# Mutating a minibinder against UPF0250 protein BU488

The target is UPF0250 protein BU488 from Buchnera aphidicola subsp. Acyrthosiphon pisum.

Target sequence: MKTKLREMLRFPCFFTYKIIGLAQPELIDQIIKVIQIQIPGDYTPQVKSSNRGNYLSVSITICAKNFEQIECLYHEISKINIVRMVL

Starting binder: SFMAQIEVIVQKVLVALKKKDPKIAEQKYNQLFEILVELLDASPKKRAKVIKKVKKFLVKTQKKYGKTEEDKKLLKWVIENMDKIIKQVEAAN

Structure prediction before any mutation:
């Protein structure tokens, strides 16, 4: 994700994470908490359930000041134990 | 792991598409994301079918936008890894 994306972005910019996690009640709150620590703000994620209901797909947009914020949030969101993929 | 390999493939496809057409790149990225959600959610019975969807999507995208040696290597790698994963899934039951 990192090397080519750094070259393509100009800052500040809006950046959208696409996240897949287990369909658990705490998933959305855990993602938002991680983001709020780094970039305080009001977030309205778009959330869809998978066909069998085992996963949630989450799209959330941040305003990043630099690539380091994007990279840091990628790592922090990936540490959430019920998150399975961050794009 | 398999999911980590898919993330690498997604990143390479996204980079190639953004260089050629940012609007189409976003559309293809969203389509691939939806297929990956379906892949994670798939029952063992349906998993091989969804893997074929991922391969078909990547082949079509590469044919239209991916004509460099790097793009050809990516497609070859995807095909080889998807075939192994399909065989492992089929053998596991």
């Amino acid at each position: 994700m990192k090397t080519k994306l750094r070259e393509m972005l100009r800052f500040p910019c809006f950046f959208t994470y696409k996240i897949i996690g287990l369909a658990q009640p705490e998933l959305i709150d855990q993602i938002i908490k991680v983001i709020q620590i780094q970039i305080p703000g009001d977030y309205t994620p778009q959330v869809k359930s998978s066909n069998r209901g085992n996963y949630l797909s989450v799209s959330i947009t941040i305003c990043a000041k630099n690539f380091e914020q994007i990279e840091c949030l990628y790592h922090e969101i990936s540490k959430i134990n019920i998150v399975r993929m961050v794009l | 792991s398999f999911m980590a390999q898919i993330e690498v493939i997604v990143q390479k496809v996204l980079v190639a598409l953004k260089k050629k057409d940012p609007k189409i790149a976003e559309q293809k990225y969203n389509q691939l994301f939806e297929i990956l959600v379906e892949l994670l959610d798939a029952s063992p019975k349906k998993r091989a079918k969804v893997i074929k969807k991922v391969k078909k999507f990547l082949v079509k995208t590469q044919k239209k936008y991916g004509k460099t040696e790097e793009d050809k290597k990516l497609l070859k790698w995807v095909i080889e890894n998807m075939d192994k994963i399909i065989k492992q899934v089929e053998a596991a039951n």

All structures and binding outcomes here are computed predictions, not measurements.

## Step 1: M3I/L40I/T68D

Problem: Is the M3I/L40I/T68D variant predicted to gain or lose affinity?

Solution: Neither, so the starting design stays. Binder I3 touches target M85 as methionine did, I40 adds target M85 to I20 and Y55, and loop position 68 remains without steady contact. Elsewhere, binder E7 loses its hydrogen bond to target Y74.

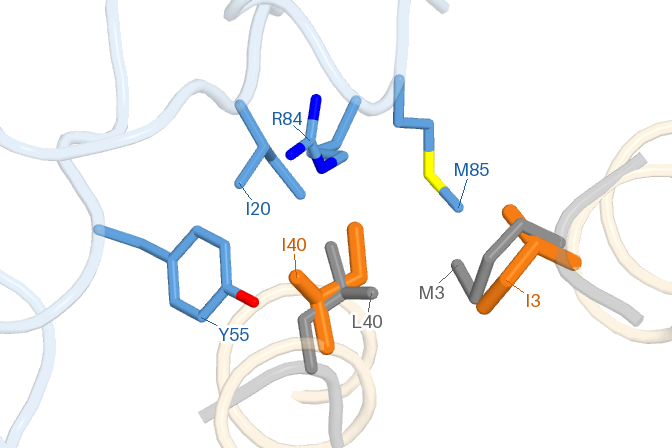
L40I and M3I near target I20, Y55, R84 and M85, with old side chains gray, new ones orange and target residues blue. These views use one predicted model apiece and draw its polar contacts as dashes; only those that persist from model to model count as bonds in the text.

## Step 2: M3W

Problem: Is M3W expected to bind more tightly than the best design so far?

Solution: No, about as tightly, and it is dropped. The tryptophan in helix 1 keeps target M85 and also reaches R84, apparently to little benefit.

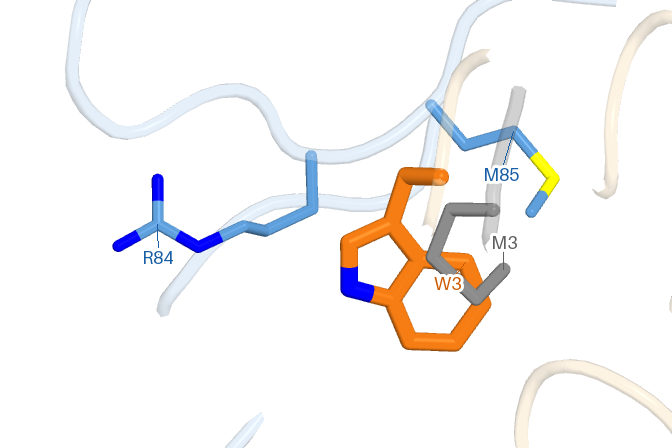
M3W beside target R84 and M85.

## Step 3: K19Q/D21N/L36A

Problem: What binding outcome is expected for K19Q/D21N/L36A?

Solution: Likely comparable to the starting design, which stays. K19Q removes a positive charge near target K4, D21N lies in a loop off the interface, and the smaller binder A36 still touches target M85. The pose shifts and helix 1 loses contacts, possibly offsetting any relief of repulsion.

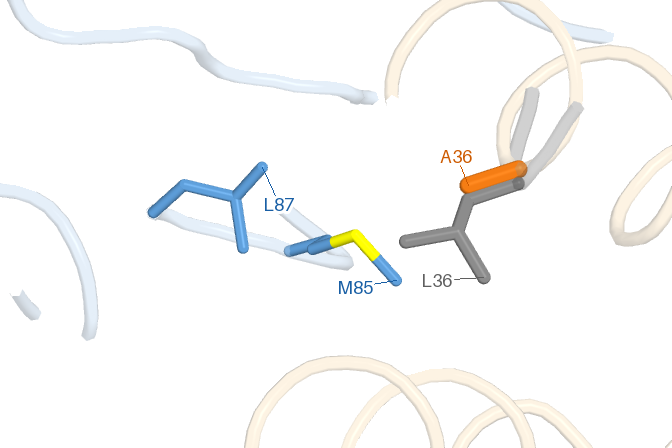
L36A beside target M85 and L87.

## Step 4: Q11I/F33Y/D41W

Problem: Does Q11I/F33Y/D41W gain or lose predicted affinity?

Solution: It loses a great deal and is discarded. No reliable pose emerges, leaving only the old contacts as clues. Binder Q11 merely grazed target M1, but F33 lay against target K18, I19, I20, S57 and L87, and D41 hydrogen-bonded to the target's S50–N54 stretch. An added hydroxyl or a bulky indole may fit these sites poorly.

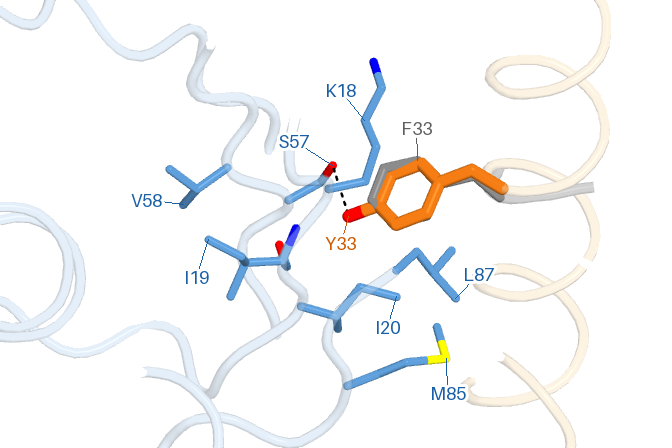
F33Y among target K18, I19, I20, S57 and L87.

## Step 5: V54I

Problem: Is V54I predicted to bind more tightly than the best design so far?

Solution: Yes, far more tightly, and it is carried forward. Neither side chain at this helix 3 position steadily touches the target, so direct contact cannot explain the gain. The extra carbon may alter how the binder's helices pack together. The pose shifts, bringing binder E7 and Q11 against target L87, and binder K12 against target K4.

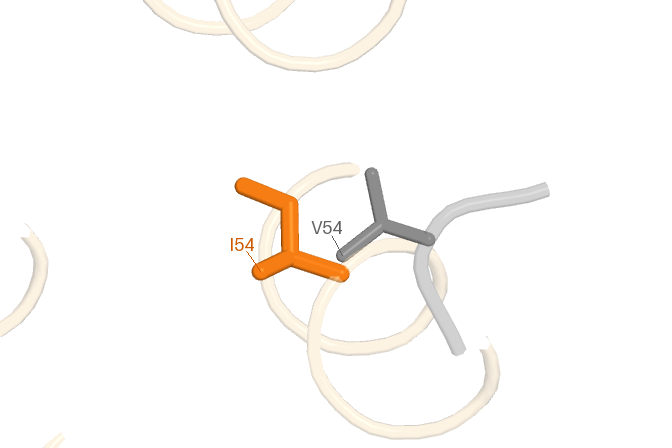
V54I, with no target residue near enough to draw.

## Step 6: V8Y/K19N/F33L

Problem: How is V8Y/K19N/F33L expected to bind relative to the V54I design?

Solution: Likely much impaired, so it is rejected. Binder position 8 still only grazes target M1. N19 loses the packing and backbone hydrogen bond that lysine made with target M8. Binder F33 covered target I20, S49, S50, L56 and S57, whereas L33, in a shifted pose, meets just target K18 and I20. Losing either the long lysine or the broad ring could be responsible.

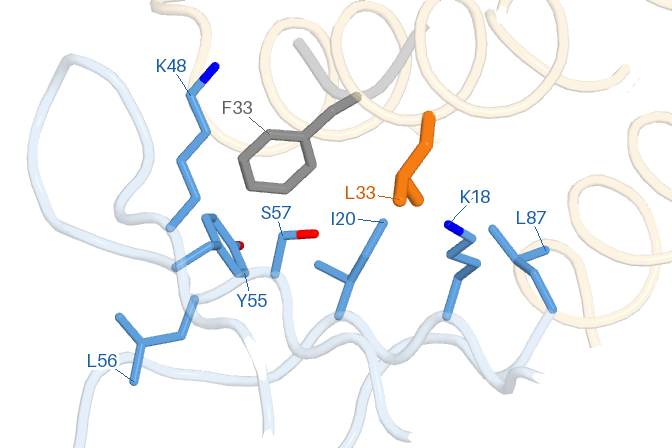
F33L near target K18, I20, L56 and S57.

## Step 7: A4S/V8Y/Y29F

Problem: Does modelled affinity rise or fall with A4S/V8Y/Y29F?

Solution: It falls sharply, and the V54I design stays. Binder Y29, in helix 2, rested on target K18, S57 and L87 and hydrogen-bonded to S57. The variant adopts a different pose, where none of the mutated residues holds a steady contact. The missing hydroxyl is a plausible cause, though it is not tested alone.

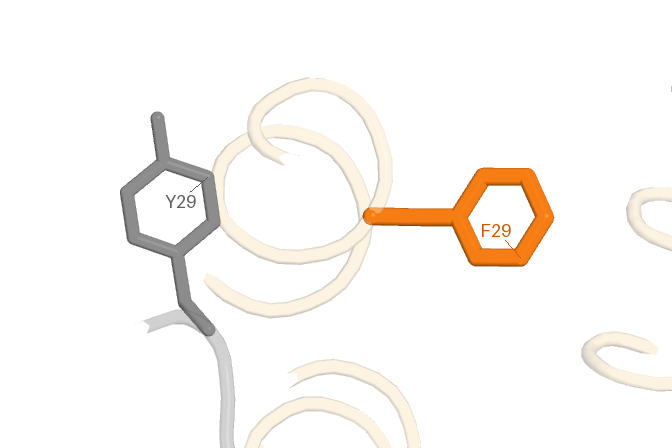
Y29F, with the old binder laid onto the new pose and no target residue near enough to draw.

## Step 8: E7F/E26Y/N30Q

Problem: Is E7F/E26Y/N30Q computed to bind more tightly than the best design so far?

Solution: No, less tightly, so it is dropped. Binder F7 still meets target M85 and L87 but cannot make glutamate's hydrogen bond to Y74. E26Y gives up a salt bridge with target K18. Binder Q30 gains a hydrogen bond to target K48, apparently too little to replace the acidic side chains.

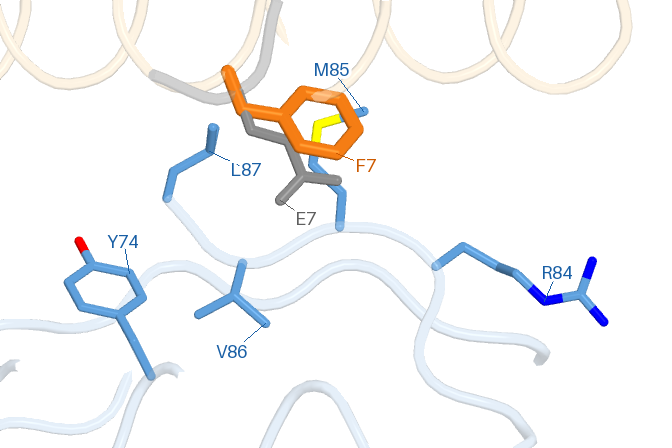
E7F near target Y74, M85, V86 and L87.

## Step 9: E7W/F33Y/L36F

Problem: What is the expected effect of E7W/F33Y/L36F on binding?

Solution: Binding is likely severely impaired, and the variant is discarded. It has no dependable pose, so its contacts are unknown. Larger aromatics replace binder E7, which bonded to target Y74, and binder F33 and L36, which both touched target I20. Crowding may be the trouble. F33Y also appears in step 4, making it suspect without isolating it.

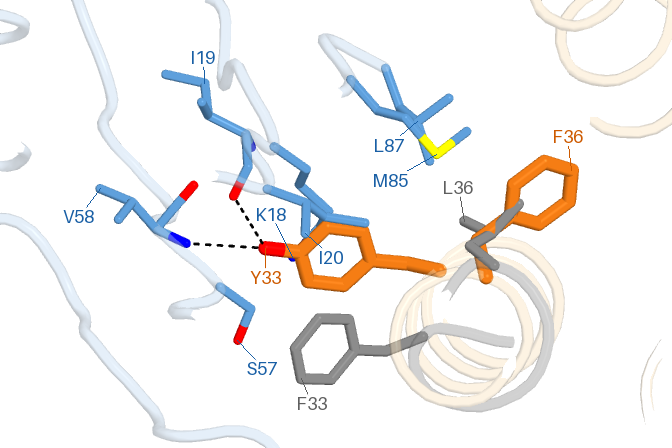
F33Y and L36F near target K18, I20, S57 and M85.

## Step 10: V8Y/Q31E/Q62M

Problem: Is V8Y/Q31E/Q62M predicted to gain or lose affinity?

Solution: It gains, becoming the best design so far. Where valine only brushed target M1, binder Y8 lies against target L5 and hydrogen-bonds to its backbone. Positions 31 and 62 make no steady target contact, so tyrosine's reach and hydroxyl are the likeliest explanation. The losses in steps 6 and 7 then probably reflect its companions there.

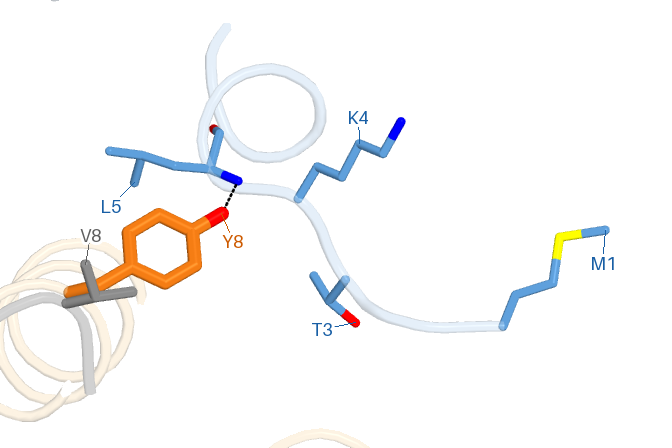
V8Y near target M1, T3, K4 and L5.

## Step 11: K12V/L40I/G66L

Problem: Is K12V/L40I/G66L expected to bind more tightly than the best design so far?

Solution: Yes, slightly, and all three mutations are kept. Binder V12 gives up a hydrogen bond to the target T3 backbone but nestles against K4, L5 and M8, where an uncharged side chain may suit. Binder I40 adds target I20 to Y55, R84 and M85, while loop residue L66 stays off the interface. No single mutation can be credited.

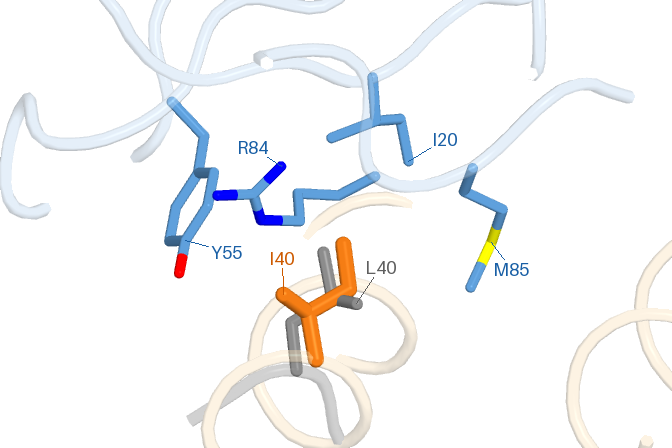
L40I among target I20, Y55, R84 and M85.

## Step 12: W77G

Problem: What binding outcome is predicted for W77G?

Solution: Likely comparable to the best design so far, which stays. Removing the helix 4 ring loses its contact with target K4, while binder Y8 and I9 pick up target M1. The tryptophan's contact seems dispensable.

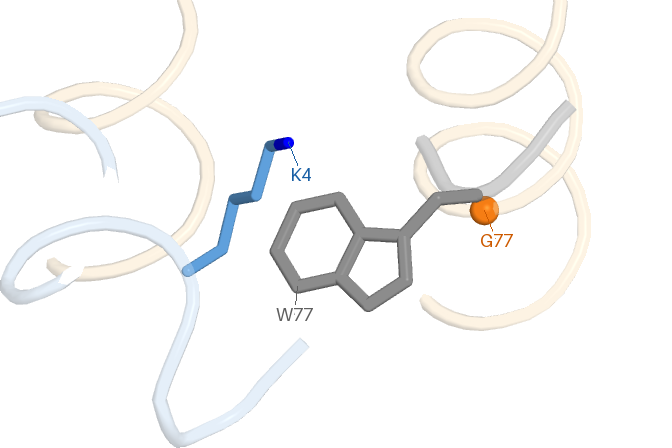
W77G beside target K4.

## Step 13: Y8V/V12K/Y29F

Problem: Does Y8V/V12K/Y29F gain or lose computed affinity?

Solution: It loses and is rejected. Binder V8 forfeits tyrosine's hydrogen bonds to the target K4 and L5 backbone, although K12 regains its bond to target T3. Binder F29 keeps the ring's packing but not the bond to target S57. The loss fits a role for either tyrosine, and the restored charge may contribute.

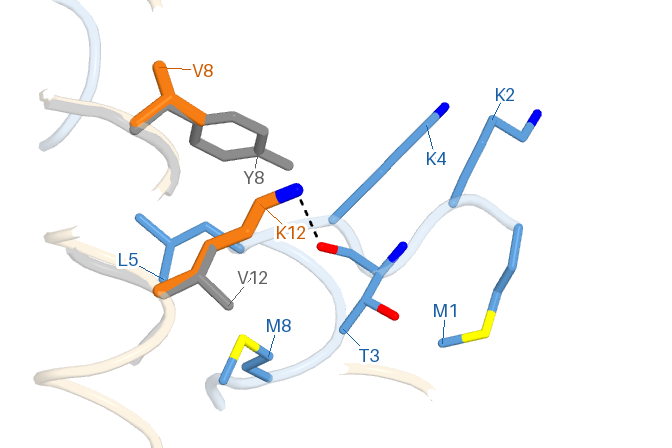
V12K and Y8V near target K2, T3, K4, L5 and M8.

## Step 14: L36W

Problem: Is L36W predicted to bind more tightly than the best design so far?

Solution: No, slightly less tightly, so leucine stays. Tryptophan touches the same target residues, I20 and M85, while binder M3 loses target M85 and binder K18 loses its hydrogen bond to target T16. The extra bulk may nudge helix 1 aside.

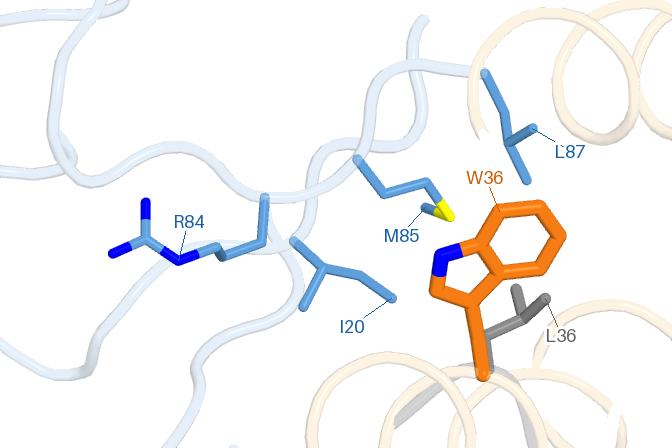
L36W near target I20, R84, M85 and L87.

## What this target wants

The best design overall comes from step 11. It carries V8Y/K12V/Q31E/L40I/V54I/Q62M/G66L and is predicted to bind far better than the start, with a confidently modelled interface.

Final binder: SFMAQIEYIVQVVLVALKKKDPKIAEQKYNELFEILVELIDASPKKRAKVIKKIKKFLVKTMKKYLKTEEDKKLLKWVIENMDKIIKQVEAAN

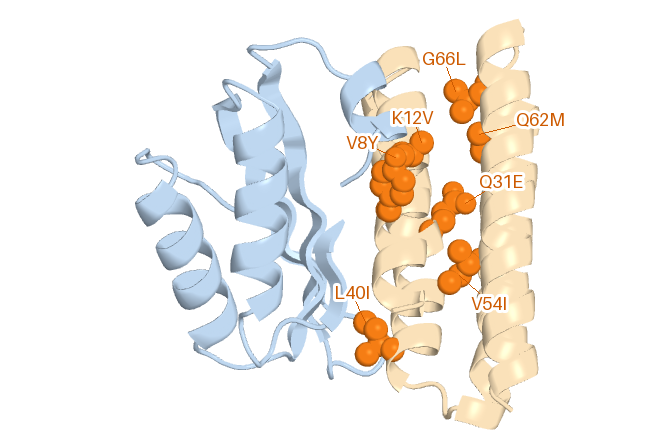
The final complex, with the target pale blue, the binder pale orange and side chains that differ from the start as orange spheres.

The predictions favor an interface carried by binder helices 1 and 2. On helix 1, they favor glutamate at 7 for target Y74, tyrosine at 8 for the target's N-terminal backbone, small nonpolar residues at 12 and 15 against target L5 and M8, and, in the final pose, lysine at 19 for target M8.

On helix 2, they favor an acid at 26 for target K18, tyrosine at 29 for target S57, phenylalanine at 33 across the target's strands, and medium aliphatic residues at 36 and 40 against target I20 and M85. Away from the interface, binder I54 gives the only gain traced to a single mutation.

The predictions argue against replacing binder F33, removing the Y29 hydroxyl, or placing aromatics at 7, 26, 36 or 41. Apart from the slight cost of L36W, these cautions are inferred from mutations made in combination.